The target is a DUF4440 domain-containing protein from Actinomycetes.

Target sequence: MTTHQHDEQTATGCAVVEALYSSLAEGDVPALLAGLDERIEWVVPPGLHYGGTYRGREQVLENVFSRFVTEWQDFTVAPAEIMQAGDRVVALGHYSATNLATGKPMRTRFVHIWRLRDGVPVHFETVLDTHTMVAAT

Starting binder sequence: SKEVAKEKIIELVKEQKESVNDFFLEYLERKLPKVSEETQQEIIRLLESHKEAGGVKNKKASFKLLWKVLPITVQGVKREKAKEAERQ

Computed backbone of the complex, before any changes:
Amino acid sequence: MTTHQHDEQTATGCAVVEALYSSLAEGDVPALLAGLDERIEWVVPPGLHYGGTYRGREQVLENVFSRFVTEWQDFTVAPAEIMQAGDRVVALGHYSATNLATGKPMRTRFVHIWRLRDGVPVHFETVLDTHTMVAAT
Amino acid sequence: SKEVAKEKIIELVKEQKESVNDFFLEYLERKLPKVSEETQQEIIRLLESHKEAGGVKNKKASFKLLWKVLPITVQGVKREKAKEAERQ
């Protein structure tokens, strides 16, 4: 009854988000971005130096995904649990990376909150311990 | 010329068709005119080296290549904006 619940009862939302994480794990950022609404609203925690709200695929590409490779070595997004509540999909997992400038390792738990409209993500927010990321810079 | 270099970049990226989509191609079309010709030639060298090594047939290598092209483009646009701001 546990793991199969998501596939049978919430398959559209969780499956959509699982596919996005699969694309990212393969390095296929173009496919991930194509899966987002073109007016996606992407919230980065204000405790990070690039904190704020980015609107549209281009801003997300330039301000979020490009930083994964310019500031960090081996930036990994590792979701462990994905669940759906109404129009929101919540993913729990860990970020891990090594900071390129300092050489310090970083590992922090994240909560990703996706909101879907007609099966397409229209809003994303990450919640994490920003101190842990900042301490590695 | 920058226009010739841009068209070369787009052609080379299109050869990675399983690793690229219309959004990324359109992104490059919009941004490449905003970087220097020197930056465009740097991108061409990366793309041609990847092709010469047979990388076009390797999906993972093509994703890694696009990850290199992206930050070069982003930084190239920033450099030209900074130069323009100094002139004003």

Every structure here, and every verdict on whether a mutation strengthens, weakens or maintains binding, is computed rather than measured.

## Variant 1: Arg30→Asp/Phe63→Arg

With Arg30→Asp/Phe63→Arg, the binder's predicted affinity is about the same as at the start. Arg30 forms a salt bridge with target Glu58, whereas Asp30 puts a negative charge beside it. Phe63, in the binder's fourth helix, lies against target Glu26, Gly27 and Asp28, and Arg63 makes salt bridges with those acidic side chains. A loss at one site may cancel a gain at the other, although neither mutation is tested alone. The starting design remains the running best.

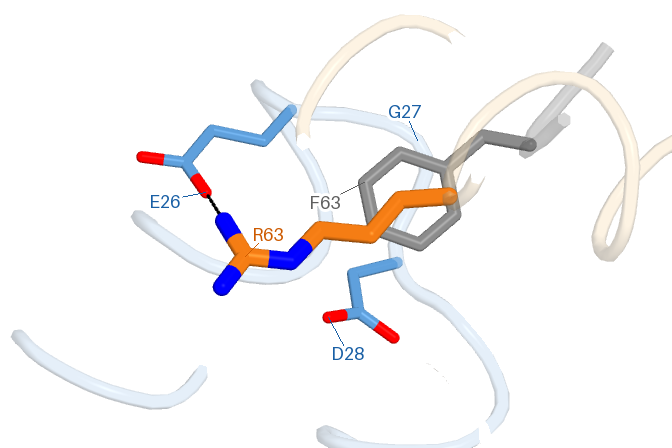
Phe63→Arg beside target Glu26, Gly27 and Asp28, with the old side chain gray, the new one orange and target residues blue. Dashes in these pictures mark polar contacts in a single prediction; the discussion ignores those that don't recur across predictions.

## Variant 2: Leu70→Lys

Leu70→Lys is predicted to impair binding severely. In the starting binder, Leu70 rests against target Leu61 and Ser66. The variant cannot be placed reliably on the target, so its contacts are unknown. A likely cause is the cost of pulling a charged group out of water and into a partly hydrophobic contact. Leucine stays.

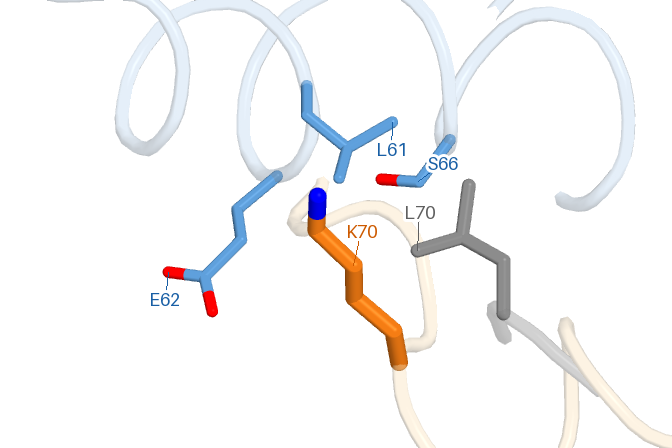
Leu70→Lys, overlaid on the earlier design's pose, with target Leu61, Glu62 and Ser66.

## Variant 3: Phe24→Val/Phe63→Lys

Phe24→Val/Phe63→Lys brings a large predicted gain. Phe24, in the binder's second helix, has no consistent partner on the target, but the smaller Val24 fits against target Pro30. Lys63 keeps the phenylalanine's contact with target Asp28 and adds salt bridges to Glu26 and Asp28, a natural match for an acidic patch.

Nearby contacts shift too: binder Trp67 loses its hydrogen bond to the backbone of target Gly27, and binder Leu70 trades target Ser66 for Val29. The credit cannot be divided between the mutations, and both enter the new running best.

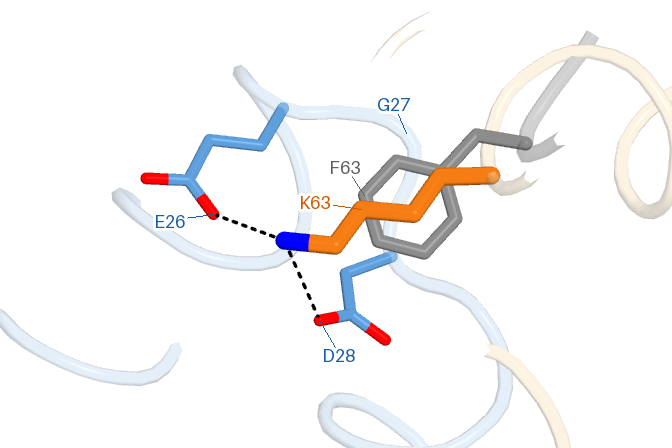
Phe63→Lys with target Glu26, Gly27 and Asp28.

## Variant 4: Ser19→Val

Predicted affinity rises with Ser19→Val. This binder loop position only grazes target Pro30, whether it holds the polar serine or the branched, nonpolar valine. Elsewhere, binder Gln75 gains a hydrogen bond to target Thr70, while binder Trp67 loses contact with target Phe68. These small shifts do not clearly explain the result. Val19 is carried forward.

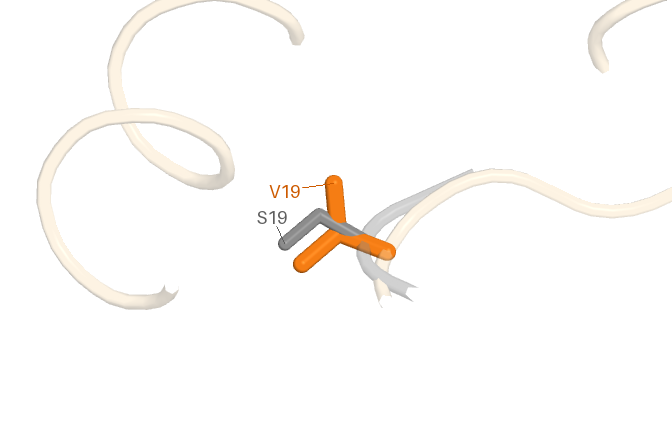
Ser19→Val, with no target residue near enough to be drawn.

## Variant 5: Leu66→Lys

The Leu66→Lys variant ranks far worse than the running best. Binder Leu66 makes a nonpolar contact with the ring of target Pro30, and with lysine there, no dependable bound arrangement emerges. As at binder position 70, a charge on this face of the fourth helix probably disrupts hydrophobic packing, either against the target or within the binder. The mutation is dropped.

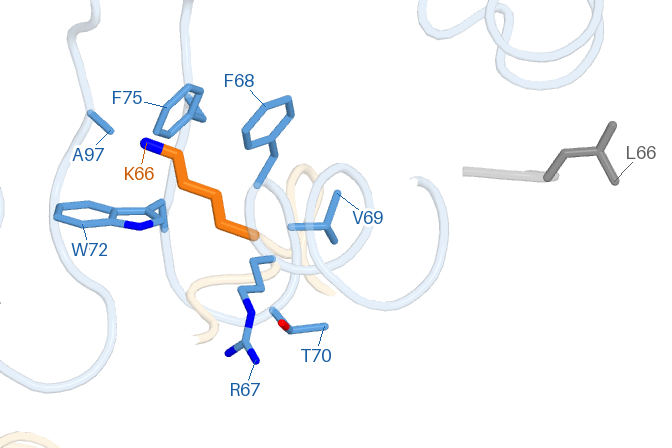
Leu66→Lys, superimposed on the earlier design's pose, with target residues including Arg67, Phe68, Val69 and Thr70.

## Variant 6: Arg30→Leu/Leu70→Met

Under Arg30→Leu/Leu70→Met, predicted affinity falls sharply. The uncharged Leu30 cannot reproduce the arginine's salt bridge and hardly reaches target Glu58. Where Leu70 sits against target Val29, the more flexible Met70 only brushes Val29 and Leu61. Binder Leu66 and Val74 also lose their contacts with target Pro30 and Ser66, respectively. Charge pairing and packing both seem to suffer, and their shares cannot be separated. Neither mutation is kept.

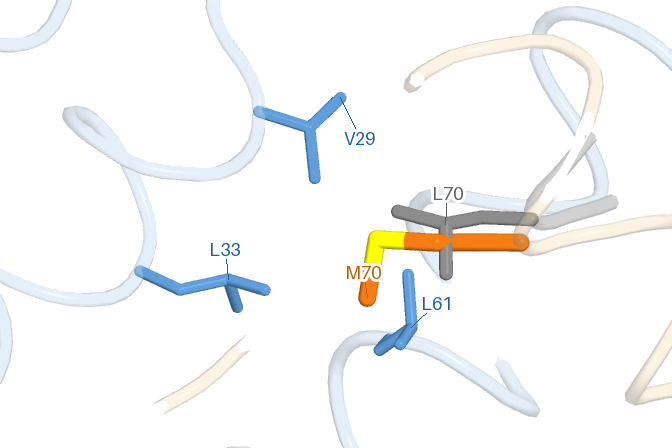
Leu70→Met with target Val29, Leu33 and Leu61.

## Variant 7: Lys78→Arg

Lys78→Arg leaves predicted affinity essentially unchanged. Either side chain donates a hydrogen bond from the binder's fourth helix to the backbone of target Glu62, and either places a positive charge near target Arg67. The arginine adds a hydrogen bond to target Asn63, but the one between binder Gln75 and target Thr70 disappears. The exchange appears to be even, and the running best retains Lys78.

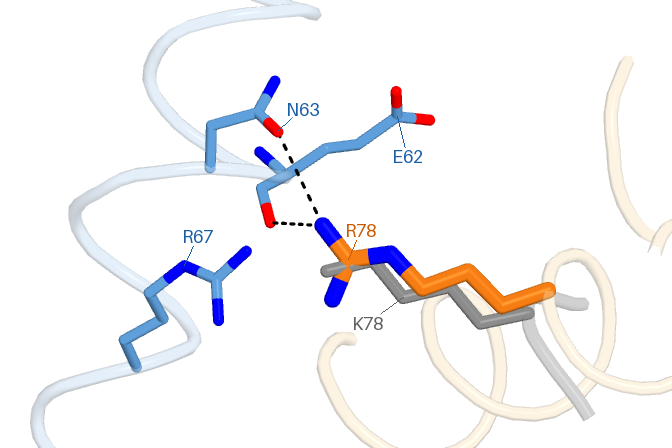
Lys78→Arg with target Glu62, Asn63 and Arg67.

## Variant 8: Pro71→Leu

Pro71→Leu is predicted to improve binding. Both residues lie against target Ser66 and Val69, so the partners are the same. Leucine offers more nonpolar surface and, unlike proline, has a backbone NH for helical hydrogen bonding, which may suit the binder's fourth helix better.

The wider interface also resettles. Binder Asn21, Phe23 and Lys31 gain packing against target Ala34, Leu61 and Glu58, respectively, while some packing around target Val29 and Pro30 is lost. Leu71 joins the running best.

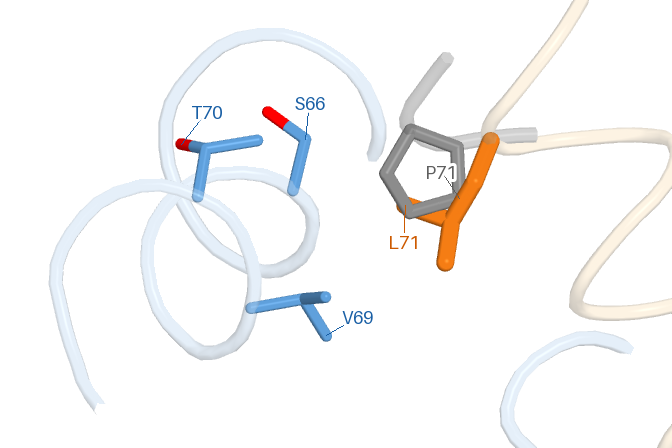
Pro71→Leu with target Ser66, Val69 and Thr70.

## Variant 9: Phe23→Met

Predicted affinity is lower with Phe23→Met. From the binder's second helix, the phenylalanine touches target Leu33, Arg57, Glu58 and Leu61. Methionine keeps Leu33 and Arg57 and picks up Ala34, but gives up Glu58 and Leu61. Hydrophobicity alone seems insufficient here: a broad, rigid ring probably fills the site better than a slender, flexible chain. Phe23 remains.

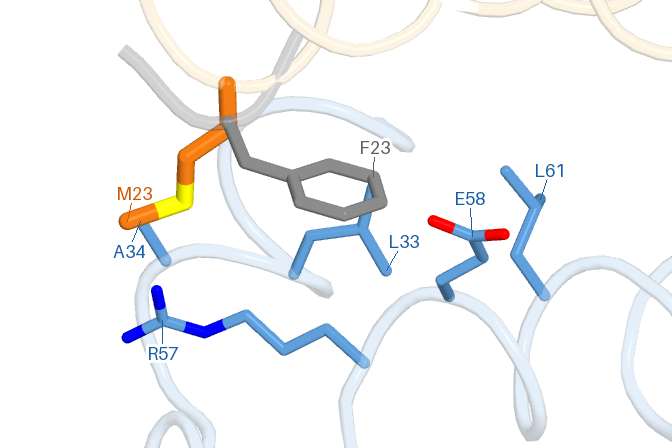
Phe23→Met with target Leu33, Ala34, Arg57, Glu58 and Leu61.

## Variant 10: Arg30→His/Leu66→Phe

Arg30→His/Leu66→Phe ranks about level with the running best. His30 replaces the salt bridge to target Glu58 with a hydrogen bond and close packing. Binder Leu66 by now only skims target Pro30, and Phe66 does likewise. Among other shifts, binder Asp22 gains a salt bridge to target Arg57 but nears the like charge of target Glu38. The pair may be tolerated because Glu58 keeps a polar partner and binder position 66 stays hydrophobic. Neither mutation is adopted.

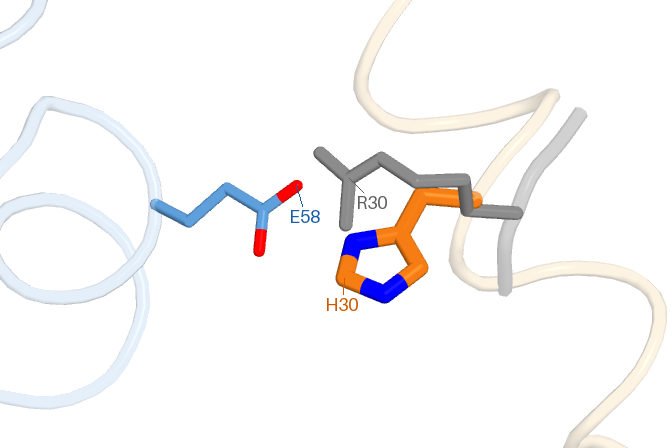
Arg30→His with target Glu58.

## Variant 11: Phe23→Ser

Phe23→Ser produces a large predicted loss. Serine makes a hydrogen bond to target Arg57, but the ring's packing against target Leu33, Arg57, Glu58 and Leu61 is gone. The comparison with methionine is instructive: keeping part of that packing costs less than removing it, which suggests that this site depends on nonpolar bulk that a hydrogen bond cannot replace. The running best is unchanged.

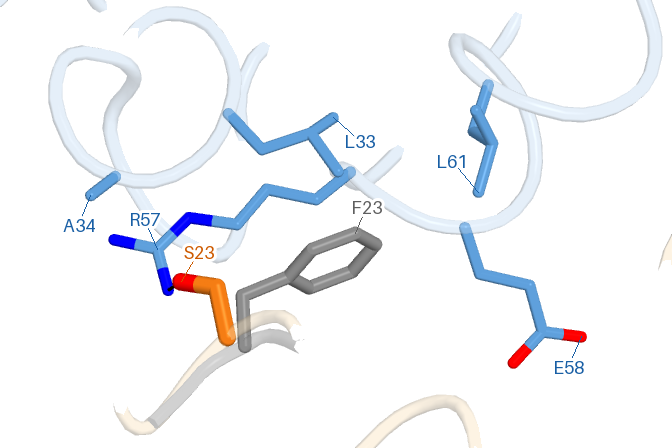
Phe23→Ser with target Leu33, Ala34, Arg57, Glu58 and Leu61.

## Variant 12: Phe23→Gln/Trp67→Tyr

Phe23→Gln/Trp67→Tyr is predicted to impair binding greatly. Gln23 touches target Leu33, Ala34 and Arg57, as methionine does, and similarly misses Glu58 and Leu61. Binder Trp67 spans a hydrophobic patch of target Val29, Pro30, Leu61 and Phe65. The smaller tyrosine keeps Val29, but otherwise lies against target Gly27 and Val69 and hydrogen-bonds to the backbone of Phe65. Since the other mutations at binder position 23 are costly by themselves, the tyrosine's share is uncertain. Both mutations are discarded.

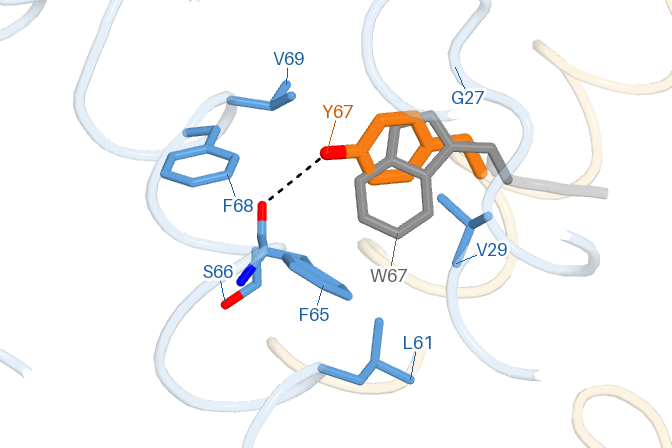
Trp67→Tyr with target residues including Gly27, Val29, Leu61, Phe65 and Val69.

## Variant 13: Leu71→Tyr

Predicted affinity holds roughly steady with Leu71→Tyr. Leucine contacts target Ser66 and Val69, whereas tyrosine keeps only Val69. Meanwhile, binder Leu70 gains packing against target Leu61, and binder Lys31 loses its packing against target Glu58. The position seems to have room for a larger side chain without rewarding it, and Leu71 stays.

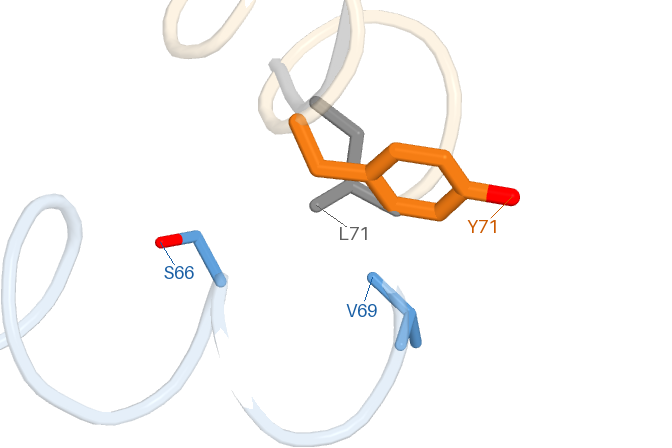
Leu71→Tyr with target Ser66 and Val69.

## Variant 14: Tyr27→Trp

The Tyr27→Trp variant ranks worse than the running best. Both side chains, projecting from the binder's second helix, lie along target Glu58, Leu61 and Glu62 and hydrogen-bond to Glu62. The differences are elsewhere: binder Phe23 loses target Leu61, binder Trp67 loses target Pro30, and binder Lys78 approaches the positive target Arg67. The bulkier ring may preserve its own contacts while nudging its neighbours out of theirs. Tyrosine is retained.

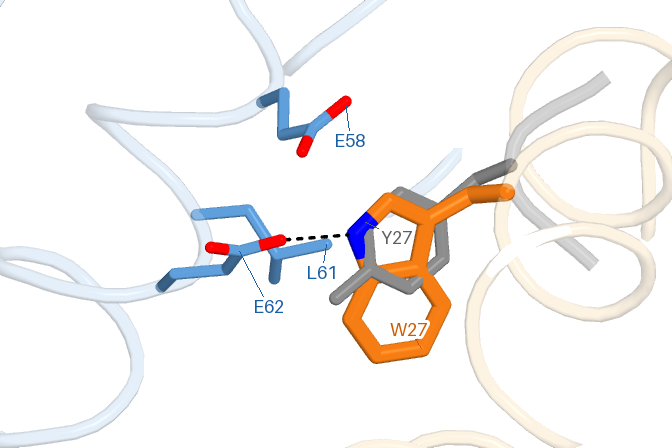
Tyr27→Trp with target Glu58, Leu61 and Glu62.

## Variant 15: Lys63→His

Lys63→His gives a predicted loss. Histidine still touches target Asp28 and hydrogen-bonds to it, but the lysine's salt bridges to target Glu26 and Asp28 vanish, along with some packing elsewhere. Histidine is shorter and mostly uncharged at neutral pH, so this single mutation supports the inference that the acidic patch prefers a full positive charge. Lys63 stays in the running best.

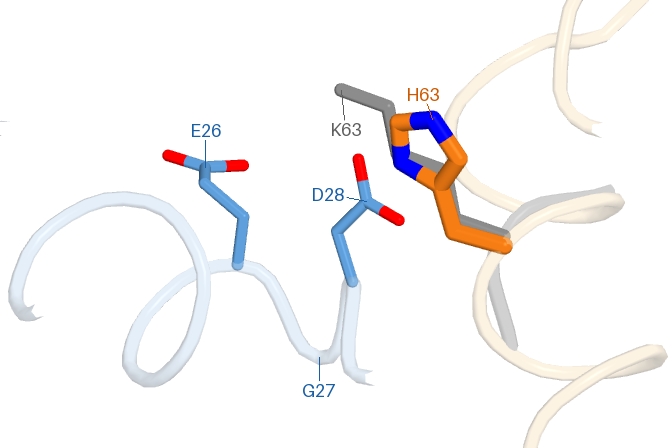
Lys63→His with target Glu26, Gly27 and Asp28.

## Variant 16: Lys31→His

Lys31→His makes little difference to predicted affinity. Binder Lys31 forms salt bridges with target Glu58 and Glu62, while histidine offers only a hydrogen bond to Glu58. The same substitution is costly at binder position 63, so a salt bridge's value appears to depend on its setting. Here, binder Arg30 and Tyr27 also engage these glutamates and may cushion the change. The mutation is not carried forward.

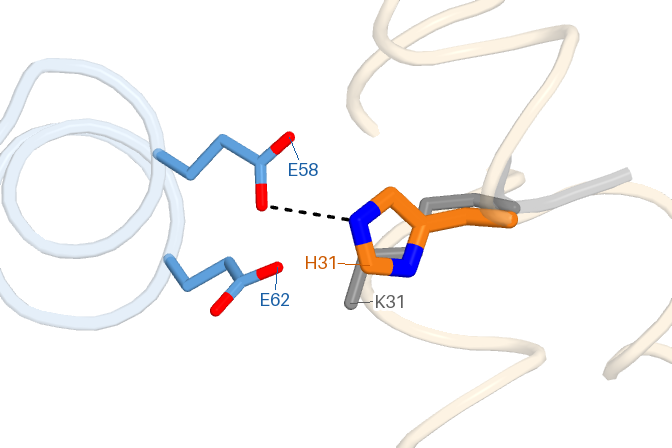
Lys31→His with target Glu58 and Glu62.

## The overall best design

The best design is variant 8, which carries Ser19→Val/Phe24→Val/Phe63→Lys/Pro71→Leu. Its predicted affinity is far higher than that of the start, and its interface is modelled with confidence.

Final binder sequence: SKEVAKEKIIELVKEQKEVVNDFVLEYLERKLPKVSEETQQEIIRLLESHKEAGGVKNKKASKKLLWKVLLITVQGVKREKAKEAERQ

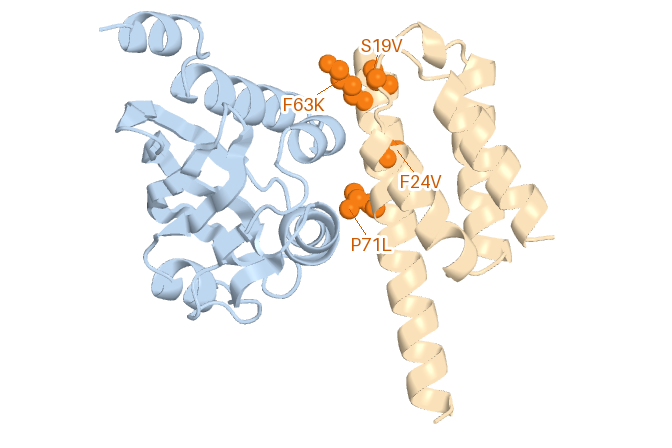
The whole final complex, with the target pale blue, the binder pale orange and the side chains that differ from the start as orange spheres.

## What this target wants

The predictions favor a hydrophobic centre flanked by positive charges. On the binder's second helix, they prefer phenylalanine at 23, against target Leu33 and Leu61, and tyrosine at 27, hydrogen-bonded to target Glu62. On the fourth helix, Trp67 covers the patch around target Val29 and Phe65, although it is never varied alone. Binder positions 66 and 70 do well with leucine, and 71 does better with leucine than proline, with tyrosine also tolerated. Valine is favored at binder position 19 for unclear reasons, while the evidence for Val24 is tied to Lys63.

Among the charges, the clearest preference is for lysine at binder position 63, facing target Glu26 and Asp28. Binder positions 30 and 31, facing target Glu58, appear more forgiving and can each take histidine. The predictions argue against lysine at binder positions 66 or 70, smaller or polar residues at 23, tryptophan at 27 and histidine at 63.